Tuning a minibinder against a Pam3 gp18 domain protein

The starting design is a helical minibinder of 79 residues that rests its first, third and fourth helices against its target, a cyanophage baseplate Pam3 plug gp18 domain-containing protein.

Target sequence: MEYIDIEKDLIPYRFDISLAEEMYTLEVHYNADYDFFTVDLELNGEILAVGEKLVYGMPIFYDIQDNRFPKVPIIPYDESEQQTEVNWKTLSESVFLYVIDEEGENTG

Starting binder sequence: MSRRALRAYAKILMRIKALGRMPSPEELAEIIRRLGGEEESLEALRFLIEVYKREASGNERYARMARLFEEAYEILEAQ

Predicted starting complex, target first:
């Protein structure tokens, strides 16, 4: 599974990424008071989402009705299954933002 | 949540997204039956019901998702 690599030492920062053949911009923030991360989403210079919290196992930016949002789920997950929290000590250490695209499987 | 459950969940989400609307719990249960791997899907639903309920305070979208997943889970479990 591919994942989005977050550089914690650069937060807050923004970067461009291709998700399901669309180019998005993500901006990452950290709340030190409560030890969690948020992400903002932009497409073509338009803000689609602000302050989406990174929660273990919860897909981010996944809107059923709005087709501007990414068509593939992005899910914070620990492949070793040892951690279940997304916080400063786990993000980019054991927990990564996996981009899960079943259309990329070798089925055709 | 296991890796197999994560993959099952991703397939469910993509099917829901392809509908372009919120399915009924019965529709979601049928989607899950047709995908195969129902045990992995039930594992995923148990986890996600808990997470969405915990995060639902002040977020009606998350509350609706929690209800949908919970009702579909009950339909599948009752068989």
């Amino acid at each position: 599974m591919e994942y989005i690599d977050i550089e914690k030492d650069l937060i807050p920062y923004r970067f461009d990424i291709s998700l399901a053949e669309e180019m998005y911009t993500l901006e990452v923030h950290y709340n030190a008071d409560y030890d969690f991360f948020t992400v903002d989403l932009e497409l073509n210079g338009e803000i689609l989402a602000v302050g989406e919290k990174l929660v273990y196992g919860m897909p981010i930016f996944y809107d059923i009705q709005d087709n501007r949002f990414p068509k593939v789920p992005i899910i914070p997950y620990d492949e070793s299954e040892q951690q279940t929290e997304v916080n400063w000590k786990t993000l980019s250490e054991s927990v990564f933002l996996y981009v899960i695209d079943e259309e990329g499987e070798n089925t055709g | 949540m296991s890796r197999r459950a994560l993959r099952a969940y991703a397939k469910i989400l993509m099917r829901i997204k392809a509908l372009g609307r919120m399915p009924s719990p019965e529709e979601l249960a049928e989607i899950i039956r047709r995908l195969g791997g129902e045990e992995e899907s039930l594992e995923a639903l148990r986890f996600l019901i808990e997470v969405y309920k915990r995060e639902a305070s002040g977020n009606e979208r998350y509350a609706r998702m929690a209800r949908l997943f919970e009702e579909a889970y009950e339909i599948l479990e009752a068989q």

On binder helix 1, Leu6, Tyr9, Ala10, Leu13 and Met14 cover a largely nonpolar target surface, while Ile16 and Lys17 meet the target loop around Ile64. Helices 3 and 4 gather around target Met58. All structures and binding effects here are computed, and only experiments could confirm them.

1. Binder Arg3, in helix 1, forms a salt bridge with target Glu79 and a backbone hydrogen bond to Tyr77. Could R3E give the binder a tighter hold? Result: Yes, a tighter hold is predicted, and R3E is kept. Glu3 lies against target Met1, which may help, but it also brings a like charge near Glu79, so the contacts do not fully explain the gain.

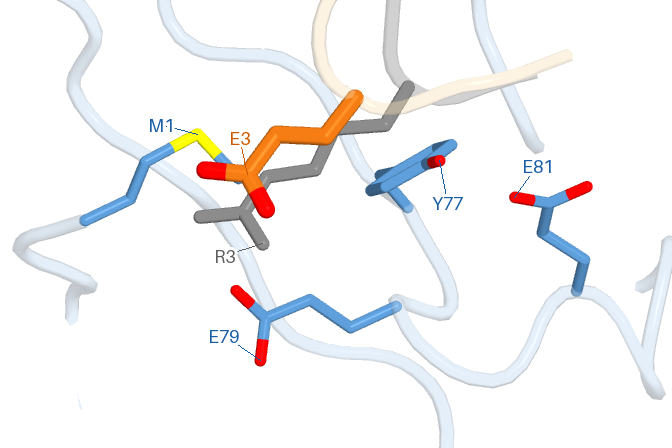
R3E beside target Met1, Tyr77, Glu79 and Glu81, with the old side chain gray, the new one orange and target residues blue. Dashes in these pictures mark polar contacts in a single prediction; the text goes by what most predictions agree on, which may be fewer bonds.

2. Binder Lys11, in helix 1, leans on target Glu102. Is binding increased, decreased or unchanged by K11R? Result: Essentially unchanged in the prediction, so Lys11 stays. Arginine adds a salt bridge to Glu102, perhaps worth little because binder Arg7 already pairs with that residue.

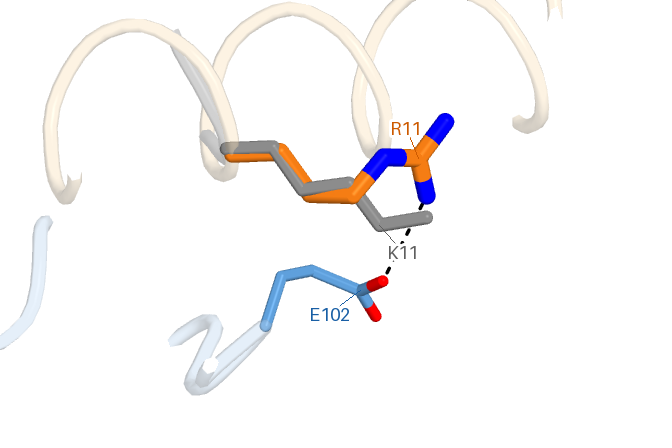
K11R beside target Glu102.

3. Binder Lys17, in helix 1, touches target Ile64 and hydrogen-bonds to the backbone of Asp63 and Asp66. Does K17R make the binder bind better? Result: No, predicted binding stays about the same, and the running best stands. Arginine also reaches the backbone of target Phe69, but the positive charge of nearby Lys71 may offset this.

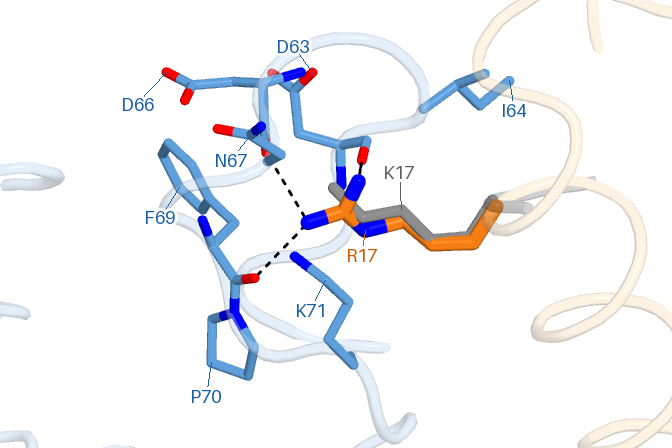
K17R among target Asp63, Ile64, Asp66, Phe69 and Lys71.

4. Binder Leu6, in helix 1, nestles among target Met1, Ile75, Tyr77 and Ile100. Does L6P leave binding intact? Result: No, it severely impairs predicted binding and is dropped. Of those partners, proline retains only Tyr77. It probably leaves this hydrophobic patch underfilled and, lacking a backbone NH, may also distort the helix.

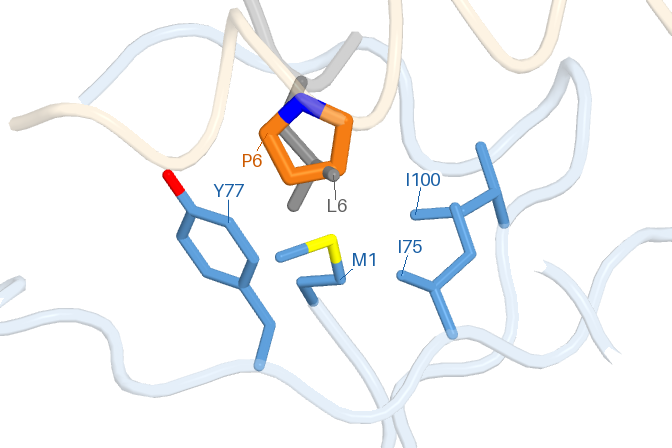
L6P with target Met1, Ile75, Tyr77 and Ile100.

5. Binder Glu55, in helix 3, rests on target Val55 and Met58. What does E55W do to the strength of the complex? Result: Nothing notable is predicted, and Glu55 stays. The binder adopts a different pose, however, with tryptophan against target Lys71, Val72 and Pro73. The similar outcome therefore does not show that a large ring fits the original site.

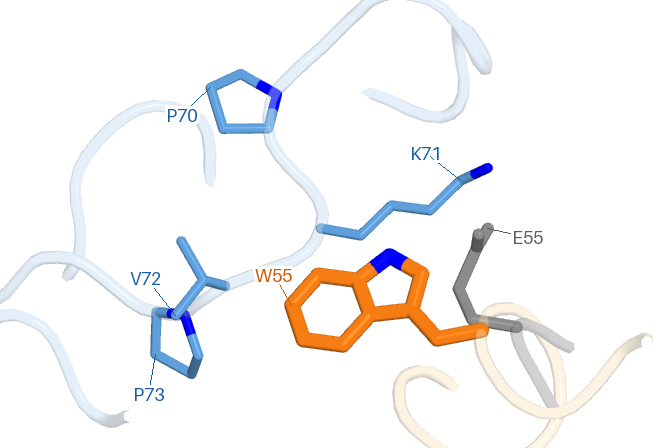
E55W near target Pro70, Lys71, Val72 and Pro73, with the old binder laid onto the new pose.

6. Binder Tyr9, in helix 1, contacts target Pro59 and Ile75 and hydrogen-bonds to the Gly57 backbone. Binder Val51, in helix 3, touches target Gly57 and Met58. Could Y9F/V51A tighten the hold? Result: Yes, the modelled hold is tighter, and both substitutions are kept. Phe9 gives up the hydrogen bond but preserves the ring's packing, Ala51 retains only Met58, and binder Leu13 gains contact with target Pro73. Trimmed side chains may let the helices settle better, though neither substitution can be credited alone.

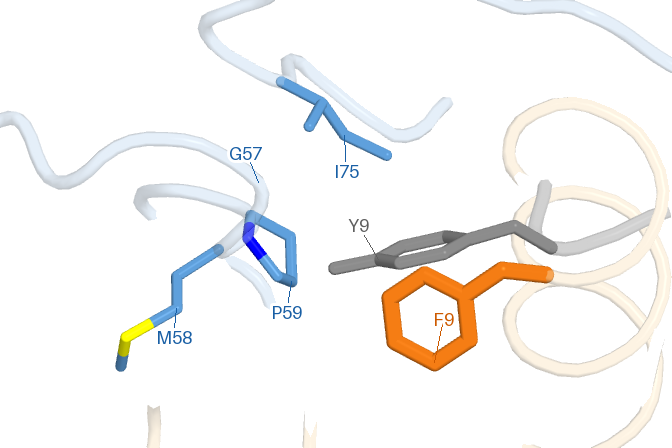
Y9F with target Gly57, Met58, Pro59 and Ile75.

7. In the running best, binder Glu55 forms a salt bridge with target Lys53 while resting on Val55 and Met58. Is binding increased, decreased or unchanged by E55D? Result: Greatly decreased in the prediction, so Glu55 remains. Aspartate loses the salt bridge and only grazes Val55 and Met58, and the pose shifts. The charge is the same, so the likely problem is a side chain one carbon shorter.

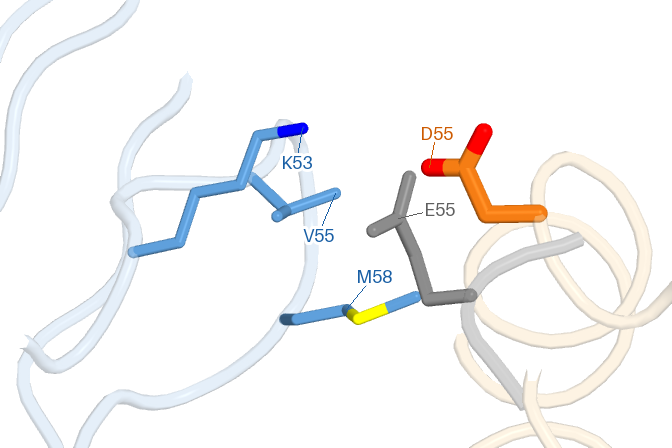
E55D with target Lys53, Val55 and Met58.

8. Binder Ile16, in helix 1, sits against target Ile64. Does I16W make the binder bind better? Result: No, it is predicted to bind worse, and Ile16 stays. Tryptophan merely brushes target Gln65, and binder Lys17 loses its contacts with target Asp63, Ile64 and Asp66. The bulky ring seems to disturb the fit along this loop.

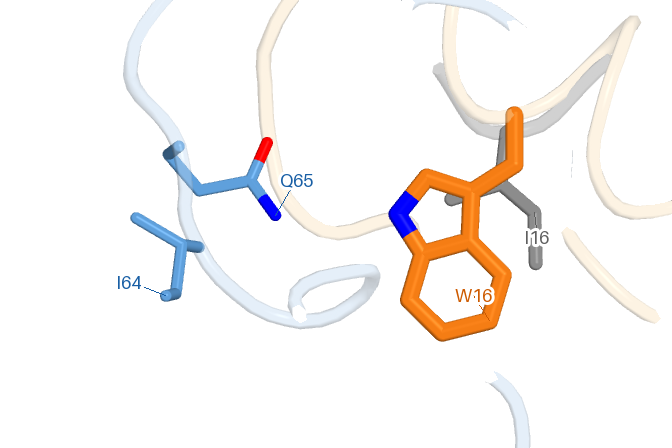
I16W beside target Ile64 and Gln65.

9. Binder Leu6 still contacts target Met1, Ile75, Tyr77 and Ile100. Does L6M leave binding intact? Result: No, it impairs computed binding and is set aside. Methionine touches the same residues, so the contacts do not explain the loss. Branched leucine may simply fit more snugly than a flexible, unbranched chain.

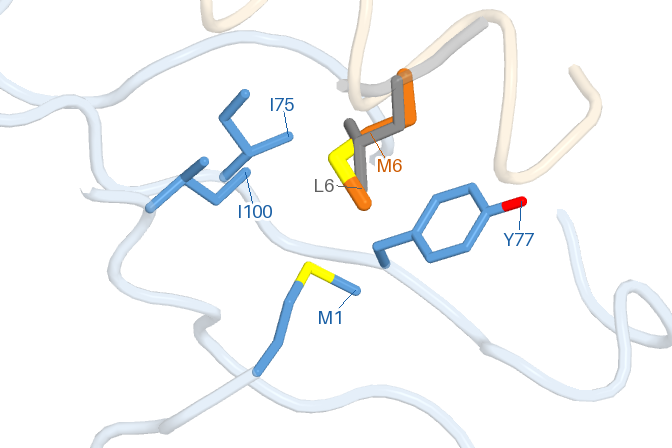
L6M with target Met1, Ile75, Tyr77 and Ile100.

10. Binder Ile16 makes a nonpolar contact with target Ile64. What does I16R do to the strength of the complex? Result: It weakens the modelled complex and is dropped. Arginine touches target Tyr62 and hydrogen-bonds to the Ile64 backbone, but binder Phe9 leaves target Ile75, and binder Leu13 loses its backbone hydrogen bond to target Tyr62. Accommodating the long, charged chain may unsettle helix 1.

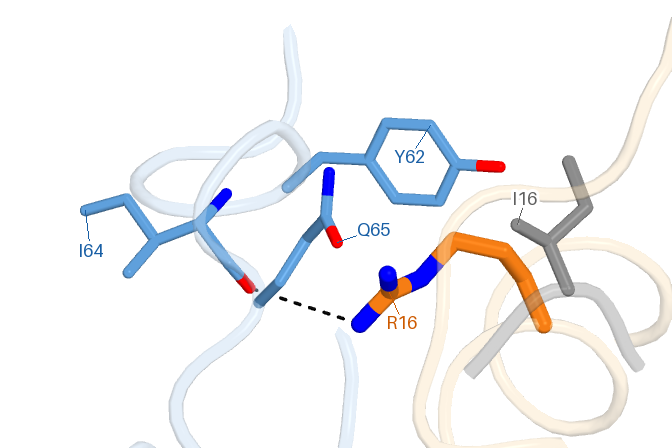
I16R with target Tyr62, Ile64 and Gln65.

11. Binder Lys17 still touches target Ile64 and bonds to the backbone of Asp63 and Asp66. With Y9F/V51A now present, could K17R give a tighter hold? Result: Yes, a tighter hold is predicted, and K17R joins the running best. Arginine, with more hydrogen-bond donors, again adds the target Phe69 backbone while lying near Lys71. These contacts resemble those of round 3 and do not explain the different outcome, which may depend on the surrounding design.

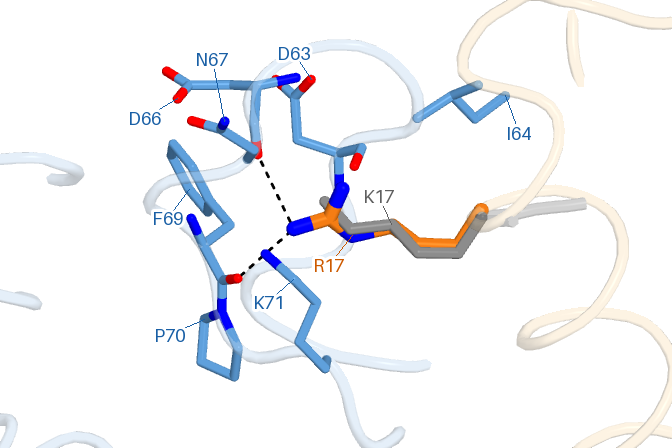
K17R with target Asp63, Ile64, Asp66, Phe69 and Lys71.

12. Binder Glu3 touches target Met1 and Tyr77, makes backbone hydrogen bonds to Tyr77 and Glu81, and lies near Glu79. Is binding increased, decreased or unchanged by E3L? Result: Predicted binding is about unchanged, and Glu3 stays. Leucine preserves the Met1 contact and the bond to Tyr77. Relief from charge repulsion may balance the contacts it gives up.

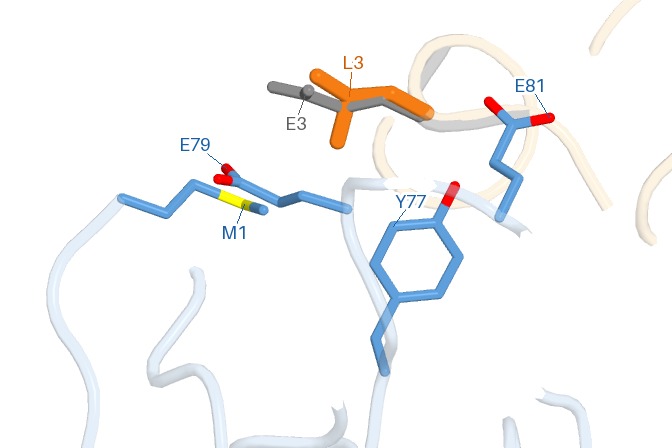
E3L with target Met1, Tyr77, Glu79 and Glu81.

13. Binder Leu48, in helix 3, lies against target Met58. Does L48N make the binder bind better? Result: Yes, predicted binding goes up, and L48N is carried forward. Asparagine trades that packing for a hydrogen bond to the target Gly57 backbone, which plausibly anchors helix 3. Changes elsewhere may contribute: binder Ile16 moves from target Ile64 to Gln65, and binder Arg17 bonds to the target Phe61 backbone.

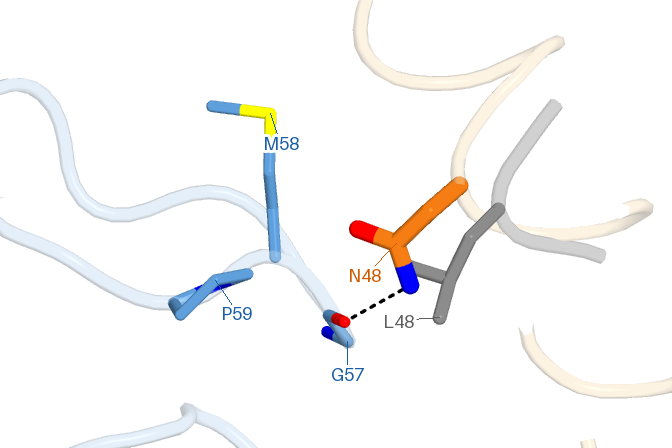
L48N with target Gly57, Met58 and Pro59.

14. Binder Arg21, in the loop after helix 1, scarcely reaches target Gln65. Does R21G leave binding intact? Result: Yes, computed binding is essentially untouched, and the running best keeps Arg21. Glycine has similarly faint contact with Gln65, suggesting that this side chain adds little to the interface.

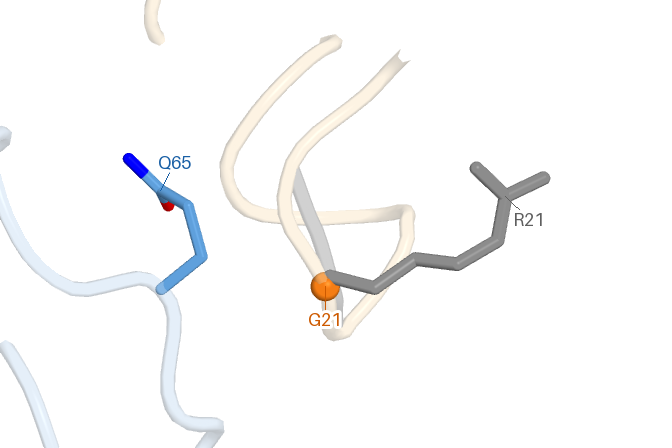
R21G beside target Gln65.

15. Binder Ile16 now rests on target Gln65. What does I16A do to the strength of the complex? Result: It greatly weakens the predicted complex, so Ile16 stays. Alanine only skims target Ile64. Binder Arg17 regains a bond to the target Asp63 backbone but loses its bonds to Phe61 and Gln65 and its contact with Phe69. A methyl group is probably too small to support this loop.

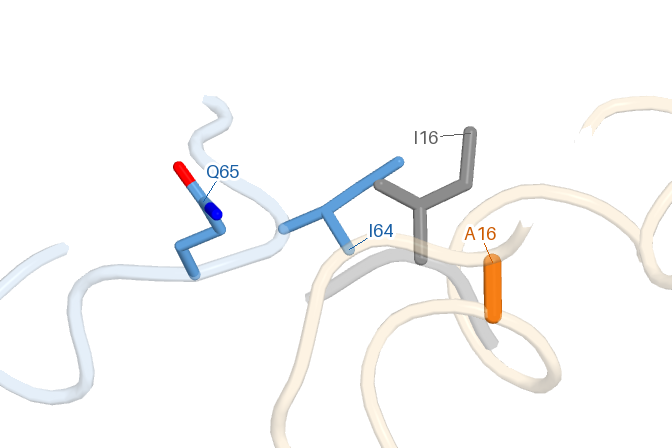
I16A beside target Ile64 and Gln65.

16. Binder Met14, in helix 1, contacts target Pro73, Asp101 and Glu102. Could M14R tighten the hold? Result: No, the predicted hold stays similar, and Met14 remains. Arginine still touches Pro73 and forms a salt bridge with Asp101, which may just compensate for the lost packing.

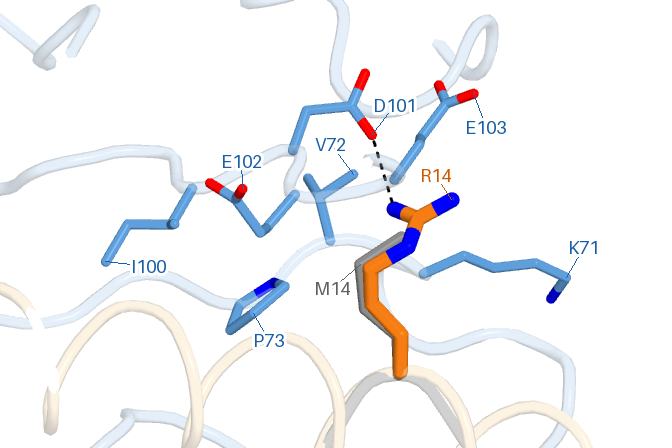
M14R near target Pro73, Ile100, Asp101 and Glu102.

The best design overall carries R3E/Y9F/K17R/L48N/V51A. Its interface is modelled with confidence, and it is predicted to bind far better than the starting design.

Final binder sequence: MSERALRAFAKILMRIRALGRMPSPEELAEIIRRLGGEEESLEALRFNIEAYKREASGNERYARMARLFEEAYEILEAQ

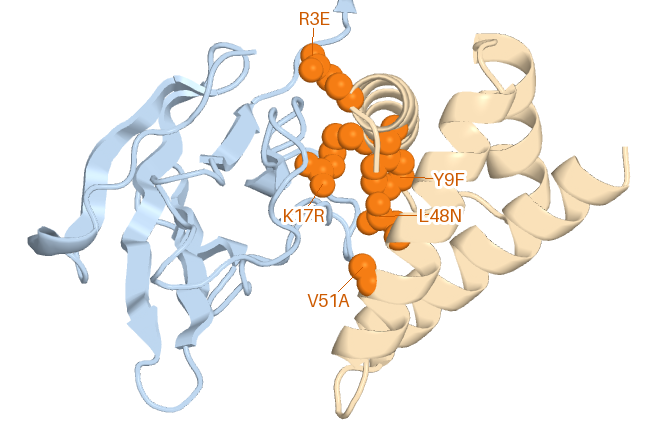
The whole final complex, with the target pale blue, the binder pale orange and side chains that differ from the start as orange spheres.

The predictions favor a binder whose helix 1 presents a closely fitted nonpolar face: leucine at position 6 against target Met1, Ile75, Tyr77 and Ile100, supported by binder Phe9, Ala10, Leu13 and Met14. At the target loop around Ile64, they favor a medium-sized, branched isoleucine at binder position 16 and, once Y9F/V51A is present, an arginine at 17 that bonds to the target backbone. On helix 3, they favor asparagine at 48 for the target Gly57 backbone, alanine at 51 (tested only with Phe9) against target Met58, and glutamate at 55, long enough to reach target Lys53.

They disfavor proline or methionine at binder position 6, alanine, tryptophan or arginine at 16, and aspartate at 55. At position 3, glutamate is preferred to arginine and leucine does about as well as glutamate, while new salt bridges from positions 11 and 14 bring no clear predicted gain.